Client: What surface does this nanobody cover on its target, an EfeO-type cupredoxin-like domain-containing protein from Euryarchaeota?

The target sequence is: MTPDTAAAQAARSVTINIVAVDMAFDTDTITVPAGAEVTINLDNQDDSVPHNVSFYTDSSAARAIFIGDLITGPDKVTQTFTAPAEPGTYFFQCDVHPFMSGAFIVE

The starting nanobody, numbered sequentially along its chain rather than by an antibody scheme, is: QVQLVESGGGLVQAEGSLRLSCLVSGDVSNFLSMGWYRQAPGKQREFVARIYLFDEIEYADSVRGRFTISKDNSKKTLYLQMGSLQPEDTAVYYCRLLSGKEYWGQGTQVTVSS

Here is the predicted structure of the unmutated complex.
Amino acid sequence: MTPDTAAAQAARSVTINIVAVDMAFDTDTITVPAGAEVTINLDNQDDSVPHNVSFYTDSSAARAIFIGDLITGPDKVTQTFTAPAEPGTYFFQCDVHPFMSGAFIVE
Amino acid sequence: QVQLVESGGGLVQAEGSLRLSCLVSGDVSNFLSMGWYRQAPGKQREFVARIYLFDEIEYADSVRGRFTISKDNSKKTLYLQMGSLQPEDTAVYYCRLLSGKEYWGQGTQVTVSS
Repeated sequence: MTPDTAAAQAARSVTINIVAVDMAFDTDTITVPAGAEVTINLDNQDDSVPHNVSFYTDSSAARAIFIGDLITGPDKVTQTFTAPAEPGTYFFQCDVHPFMSGAFIVE
Repeated sequence: QVQLVESGGGLVQAEGSLRLSCLVSGDVSNFLSMGWYRQAPGKQREFVARIYLFDEIEYADSVRGRFTISKDNSKKTLYLQMGSLQPEDTAVYYCRLLSGKEYWGQGTQVTVSS
């Protein structure tokens, strides 16, 4: 393995910290590099309320990129998935609270 | 193992009504939402209606006011009551269950003649 391969792997990894509290995510936008290995740290601070964060190709939620585990707060979960190879604007949401959503930007 | 079976499709004249059913079998103790999608020939599958875990309901703008989604938990059945049907509602209608992963039925054909 060459040094360039190791550097490319490091440049394609990203960690996203997202908080669910008061029936809202703390952001409406998540931005990652195309093809990155994404680590999502969901911190659900809503006592006795289930939340997840899932990623879809658009707001219809017809085609999943990654479906996150549902956790009941207060609780935390760490999950990993691969971002799309094609840059673009995609969609994320809590699958049980449709107003909790935002743009998943792949660049 | 979760399986979804749609029924109730058929041929109906414009302005008519149909009721679709989706029978859910298997263990679904952690479902997130259930819904209906449709696909006309040569088009992408599009969202129609969805019920979330806490009974919030969402409709596509094209069907709002004409279609009603409901469920009967004792019968493990999701329904779509379709009224004021138009030829552009012609499609294969699919039931979808989101529960840690996606489950899809095989679809039921709805054909609306003018």

Consultant: It covers a patch made mostly of loops. The target offers nonpolar side chains at Pro50, Ile67, Leu70, Val96 and Pro98, an acidic Asp95, and backbone hydrogen-bond partners in the Ser60 to Ala62 stretch. All structures here are computed rather than measured, as is every verdict on whether binding rises, falls or holds.

Client: The first trial is Y52V/L98N. The binder's Tyr52, in CDR2, touches target Asp95 and Pro98, while its Leu98, in CDR3, touches Ile67 and Asp95. What happens?

Consultant: Computed binding goes down, and the variant has no reliable pose. Polar asparagine may be a poor partner for target Ile67, but the two edits can't be separated here.

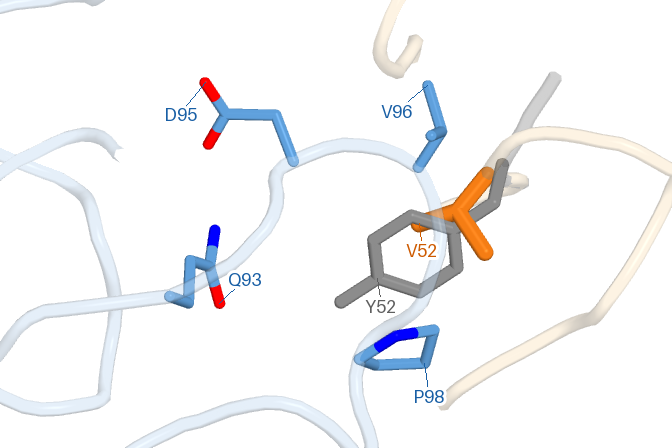
Y52V overlaid on the earlier pose near Asp95, Val96 and Pro98, with the old side chain gray, the new one orange and target residues blue. Each close-up shows one of several predicted models, with close polar atoms joined by dashes; some don't hold up in repeat predictions, and the text doesn't count them.

Client: And Y52L/E58D? Besides Tyr52, this changes binder Glu58, which only grazes target Pro98.

Consultant: It comes out ahead in the prediction and becomes the running best. Leu52 keeps target Pro98 but leaves Asp95, and Asp58 remains marginal. Binder Arg50 trades its hydrogen bond to Ser60 for contact with Pro98, while binder Phe54 loses Val96 and His97. Leucine may fit the proline better, though either edit could be responsible.

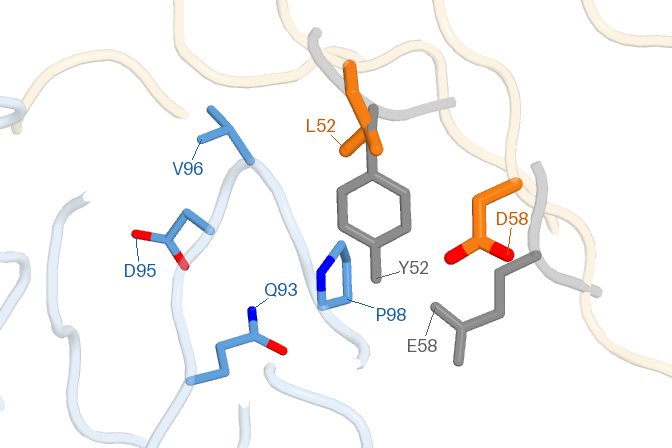
Y52L/E58D beside target Gln93, Asp95, Val96 and Pro98.

Client: Next is D58M/R96V. Binder Asp58 skims target Pro98, and Arg96 in CDR3 hydrogen-bonds to the backbone of target Ala61.

Consultant: Computed binding drops sharply, leaving no trustworthy pose. Valine's side chain cannot donate that hydrogen bond, a plausible cause, although Met58 may contribute.

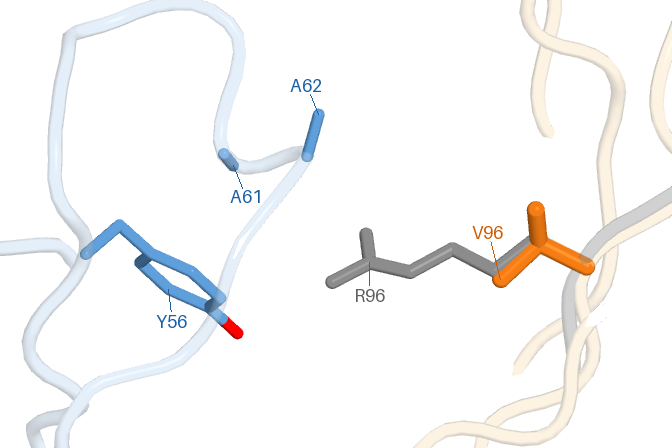
R96V overlaid on the earlier pose near target Tyr56, Ala61 and Ala62.

Client: What about G100S alone? The binder's Gly100, in CDR3, hardly reaches target Ile67.

Consultant: Computed binding goes up, so Ser100 is carried forward. It too only brushes Ile67, so contacts don't explain the gain. Serine might make the loop less flexible.

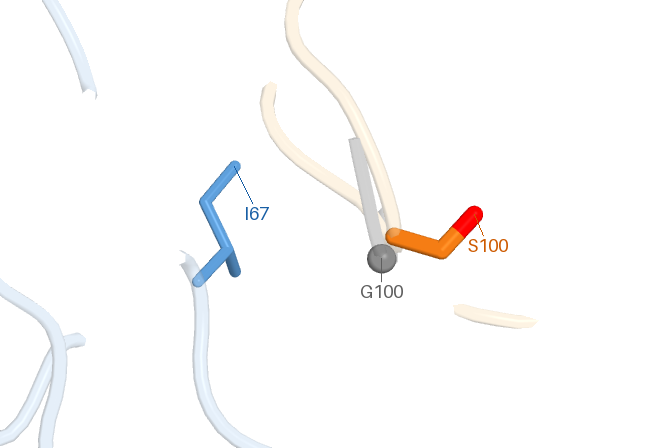
G100S near target Ile67.

Client: Then L52V, where the binder's leucine rests on target Pro98?

Consultant: The prediction is about level, and Leu52 stays. Valine touches target Val96 and Pro98, and the binder's framework Tyr37 adds contact with Ser60 and a hydrogen bond to Ala61's backbone. Either aliphatic residue seems to suit, which points to L98N as the likelier problem in the first trial.

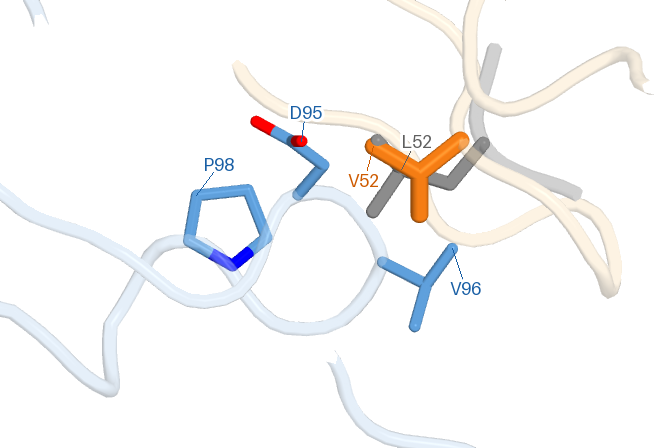
L52V beside target Asp95, Val96 and Pro98.

Client: How does R50M/E102D fare? Arg50 in CDR2 lies against target Pro98. Glu102 in CDR3, initially beside target Ile67, now touches Ala64 and hydrogen-bonds to its backbone.

Consultant: It falls far behind in the prediction, with no dependable placement. Methionine removes a positive charge facing an acidic target, and aspartate shortens the reach toward Ala64. Either could matter.

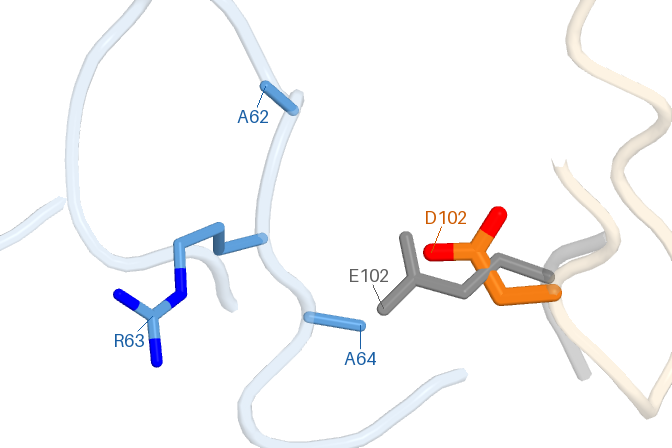
E102D overlaid on the earlier pose near target Ala62, Arg63 and Ala64.

Client: Take L52Y/F54W. In CDR2, Leu52 meets target Pro98 and Phe54 meets target Pro50.

Consultant: Computed binding goes down steeply, and the pose is uncertain. Both side chains grow, so crowding is a reasonable guess. Tyrosine fits at 52 in the starting design, which casts some suspicion on tryptophan or the combination.

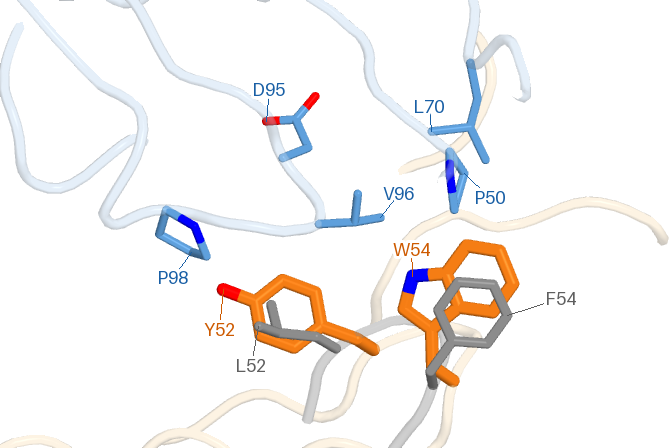
L52Y/F54W with target Pro50, Leu70, Asp95, Val96 and Pro98.

Client: And S100V/E102Y? Binder Ser100 grazes target Ile67, while Glu102 has its contact and backbone hydrogen bond with Ala64.

Consultant: The pair comes out well behind in the prediction, without a convincing pose. Branched valine may strain CDR3, or the tyrosine ring may be too large beside the target loop.

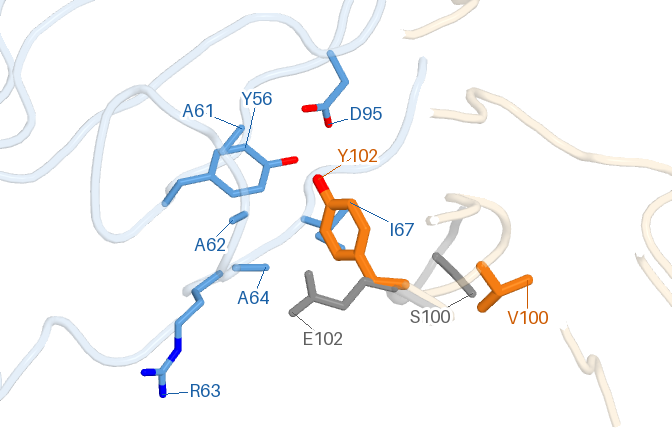
S100V/E102Y overlaid on the earlier pose near target Ala62, Ala64 and Ile67.

Client: Next, L53D/D58G. Leu53 in CDR2 leans on target Val96, and Asp58 sits at the fringe of Pro98.

Consultant: There is a large fall in computed binding, and no clear pose. Aspartate probably pays to shed water against a nonpolar valine, though glycine could also loosen the binder's backbone.

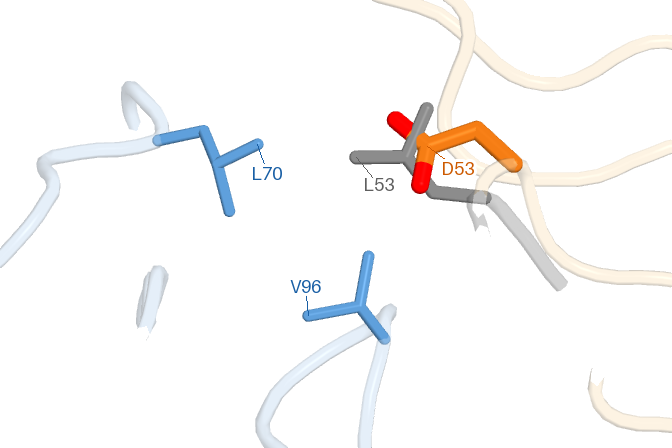
L53D overlaid on the earlier pose near target Leu70 and Val96.

Client: What of R50T/S99Y? Binder Arg50 contacts target Pro98, and Ser99 in CDR3 scarcely meets Ile67.

Consultant: Computed binding goes far down, and the complex can't be placed reliably. Threonine lacks arginine's reach and charge, but the added bulk at 99 is another possible cause.

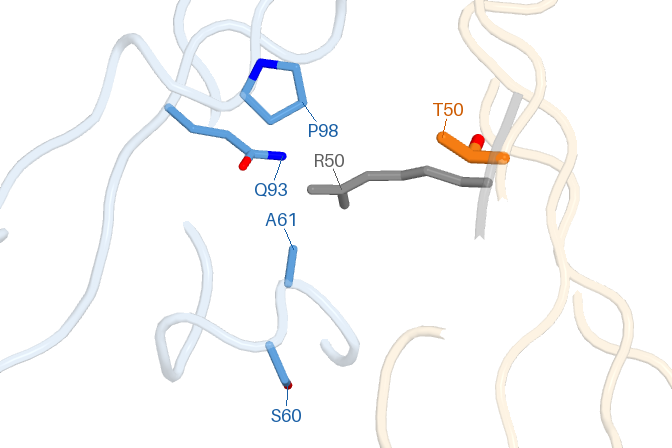
R50T near target Ser60, Ala61, Gln93 and Pro98.

Client: Now F54L/E102I. Binder Phe54 sits on target Pro50, and Glu102 touches Ala64 and bonds to its backbone.

Consultant: This comes out far ahead in the prediction, and both edits join the running best. Leu54 keeps Pro50, and Ile102 keeps Ala64 without the hydrogen bond. Binder Arg96 loses a contact with target Ala62. Compact nonpolar side chains may match these small partners, and removing a negative charge may help against an acidic target. The credit belongs to the pair.

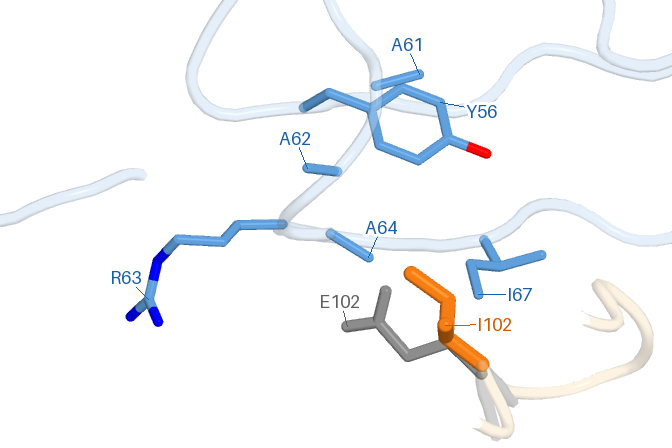
E102I near target Tyr56, Ala62, Ala64 and Ile67.

Client: What does L52E do? In this running best, binder Leu52 touches both Val96 and Pro98 of the target.

Consultant: Computed binding goes down heavily, although glutamate touches the same residues. The likely cost is burying a charge on a nonpolar patch, close to the like charge of target Asp95.

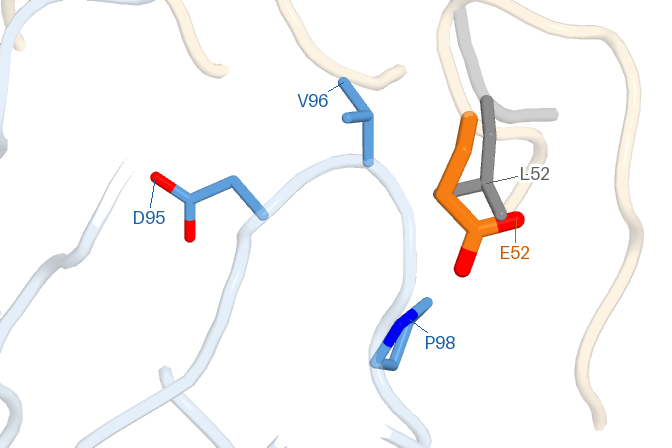
L52E beside target Asp95, Val96 and Pro98.

Client: And R96F/S100Y? Binder Arg96 hydrogen-bonds to target Ala61's backbone, and Ser100 is just within reach of Ile67.

Consultant: The variant lands far behind in the prediction, with its pose unresolved. Like valine earlier, phenylalanine cannot supply that bond, though a bulky residue at 100 may also disturb CDR3.

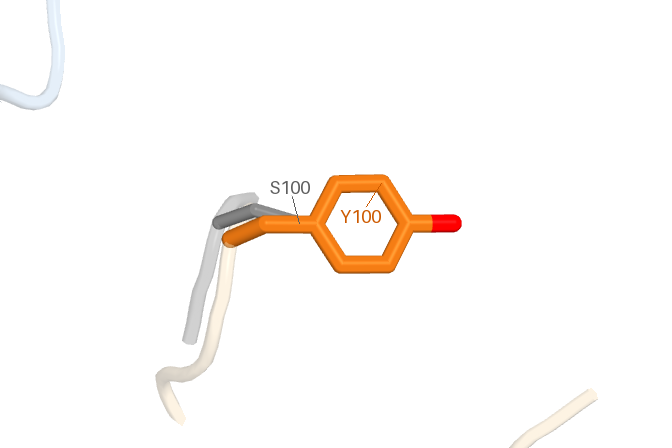
S100Y overlaid on the earlier pose, with no target residue close enough to be drawn.

Client: Consider L54Q/I102T. The binder's Leu54 contacts target Pro50, and its Ile102 contacts Ala64.

Consultant: Computed binding falls a long way, and no credible pose emerges. Both edits put polar groups against nonpolar partners, which probably weakens the packing, but their shares are unknown.

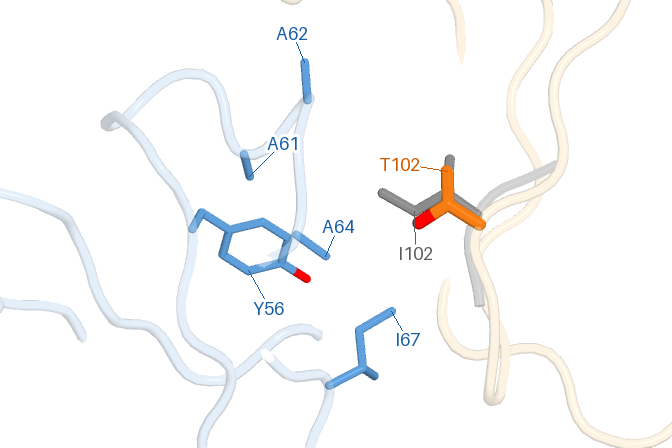
I102T near target Tyr56, Ala62, Ala64 and Ile67.

Client: How about R50E/L53W, with binder Arg50 on target Pro98 and Leu53 on Val96?

Consultant: It trails badly in the prediction and has no settled pose. Reversing the charge may repel the acidic target, and tryptophan may overfill the space by Val96.

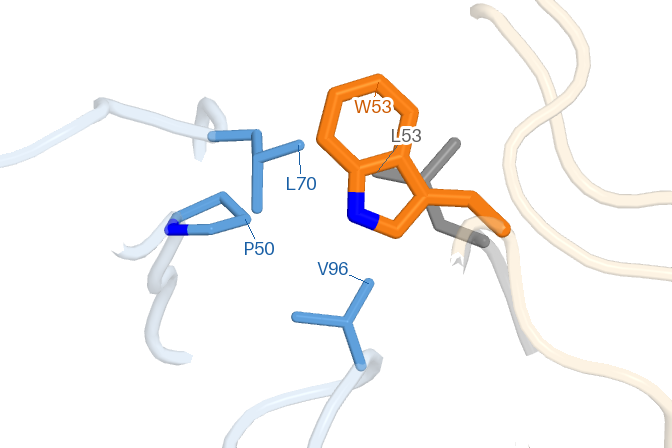
L53W overlaid on the earlier pose near target Pro50, Leu70 and Val96.

Client: Then L32I? Leu32 in CDR1 touches target Leu70, Asp95 and Val96.

Consultant: Computed binding is essentially unchanged, so Leu32 is kept. Isoleucine retains only Asp95, while binder Tyr37 gains a hydrogen bond to target Ala61's backbone. The changes may offset each other.

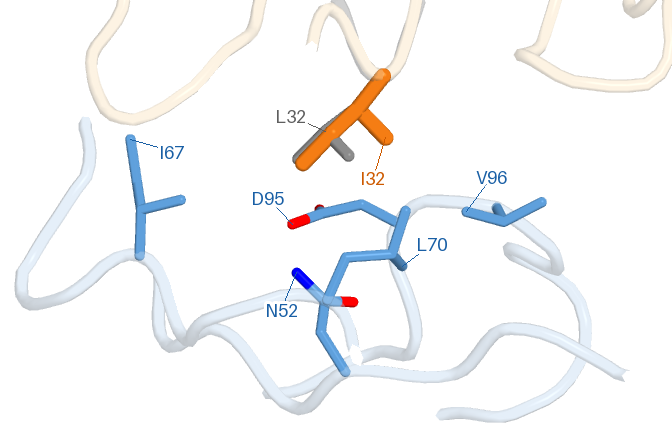
L32I near target Leu70, Asp95 and Val96.

Client: And L98I/S100I? Binder Leu98 lies against target Ile67 and Asp95, while Ser100 skirts Ile67.

Consultant: Computed binding goes down by a wide margin, with no firm pose. Isoleucine branches next to the backbone, so it may distort CDR3 at either position.

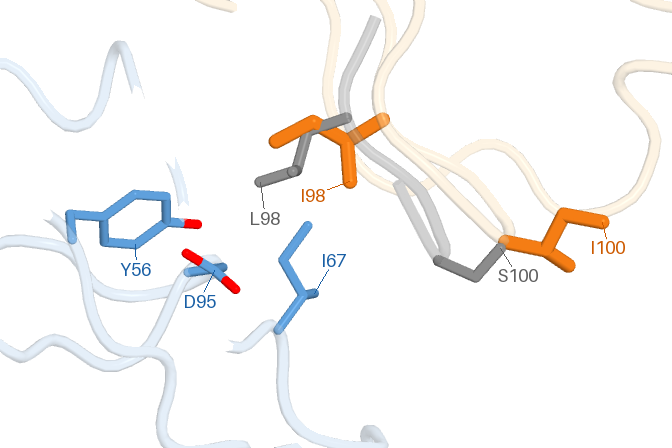
L98I/S100I overlaid on the earlier pose near target Tyr56, Ile67 and Asp95.

Client: Which design is best overall?

Consultant: The one carrying Y52L/F54L/E58D/G100S/E102I. It comes out far ahead of the start in the prediction, and its interface is modelled with confidence.

Its sequence is: QVQLVESGGGLVQAEGSLRLSCLVSGDVSNFLSMGWYRQAPGKQREFVARILLLDEIDYADSVRGRFTISKDNSKKTLYLQMGSLQPEDTAVYYCRLLSSKIYWGQGTQVTVSS

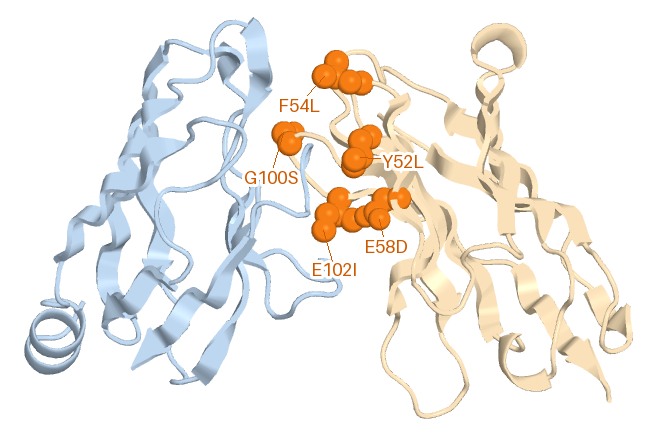
The whole final complex, with the target pale blue, the binder pale orange and side chains that differ from the start as orange spheres.

Client: So what does this target want from a binder?

Consultant: The predictions favor medium-sized aliphatic side chains over its nonpolar patches. Binder Leu32, Leu52, Leu53 and Leu54 together cover target Pro50, Leu70, Val96 and Pro98, while Leu98 meets Ile67 and Asp95, and Ile102 meets Ala64. Valine serves about as well at 52, as does isoleucine at 32.

They also favor keeping binder Tyr37 and Arg96, which hydrogen-bond to the backbone of target Ser60 and Ala61, along with Arg50 against Pro98. Framework Trp104 adds packing on target Ala62. At binder position 100, serine is preferred to glycine.

The clearest thing to avoid is a negative charge at binder position 52. The predictions also argue against replacing either arginine, putting polar residues at 53, 54 or 98, or adding large rings or further branching to the loops, though those warnings rest on paired edits.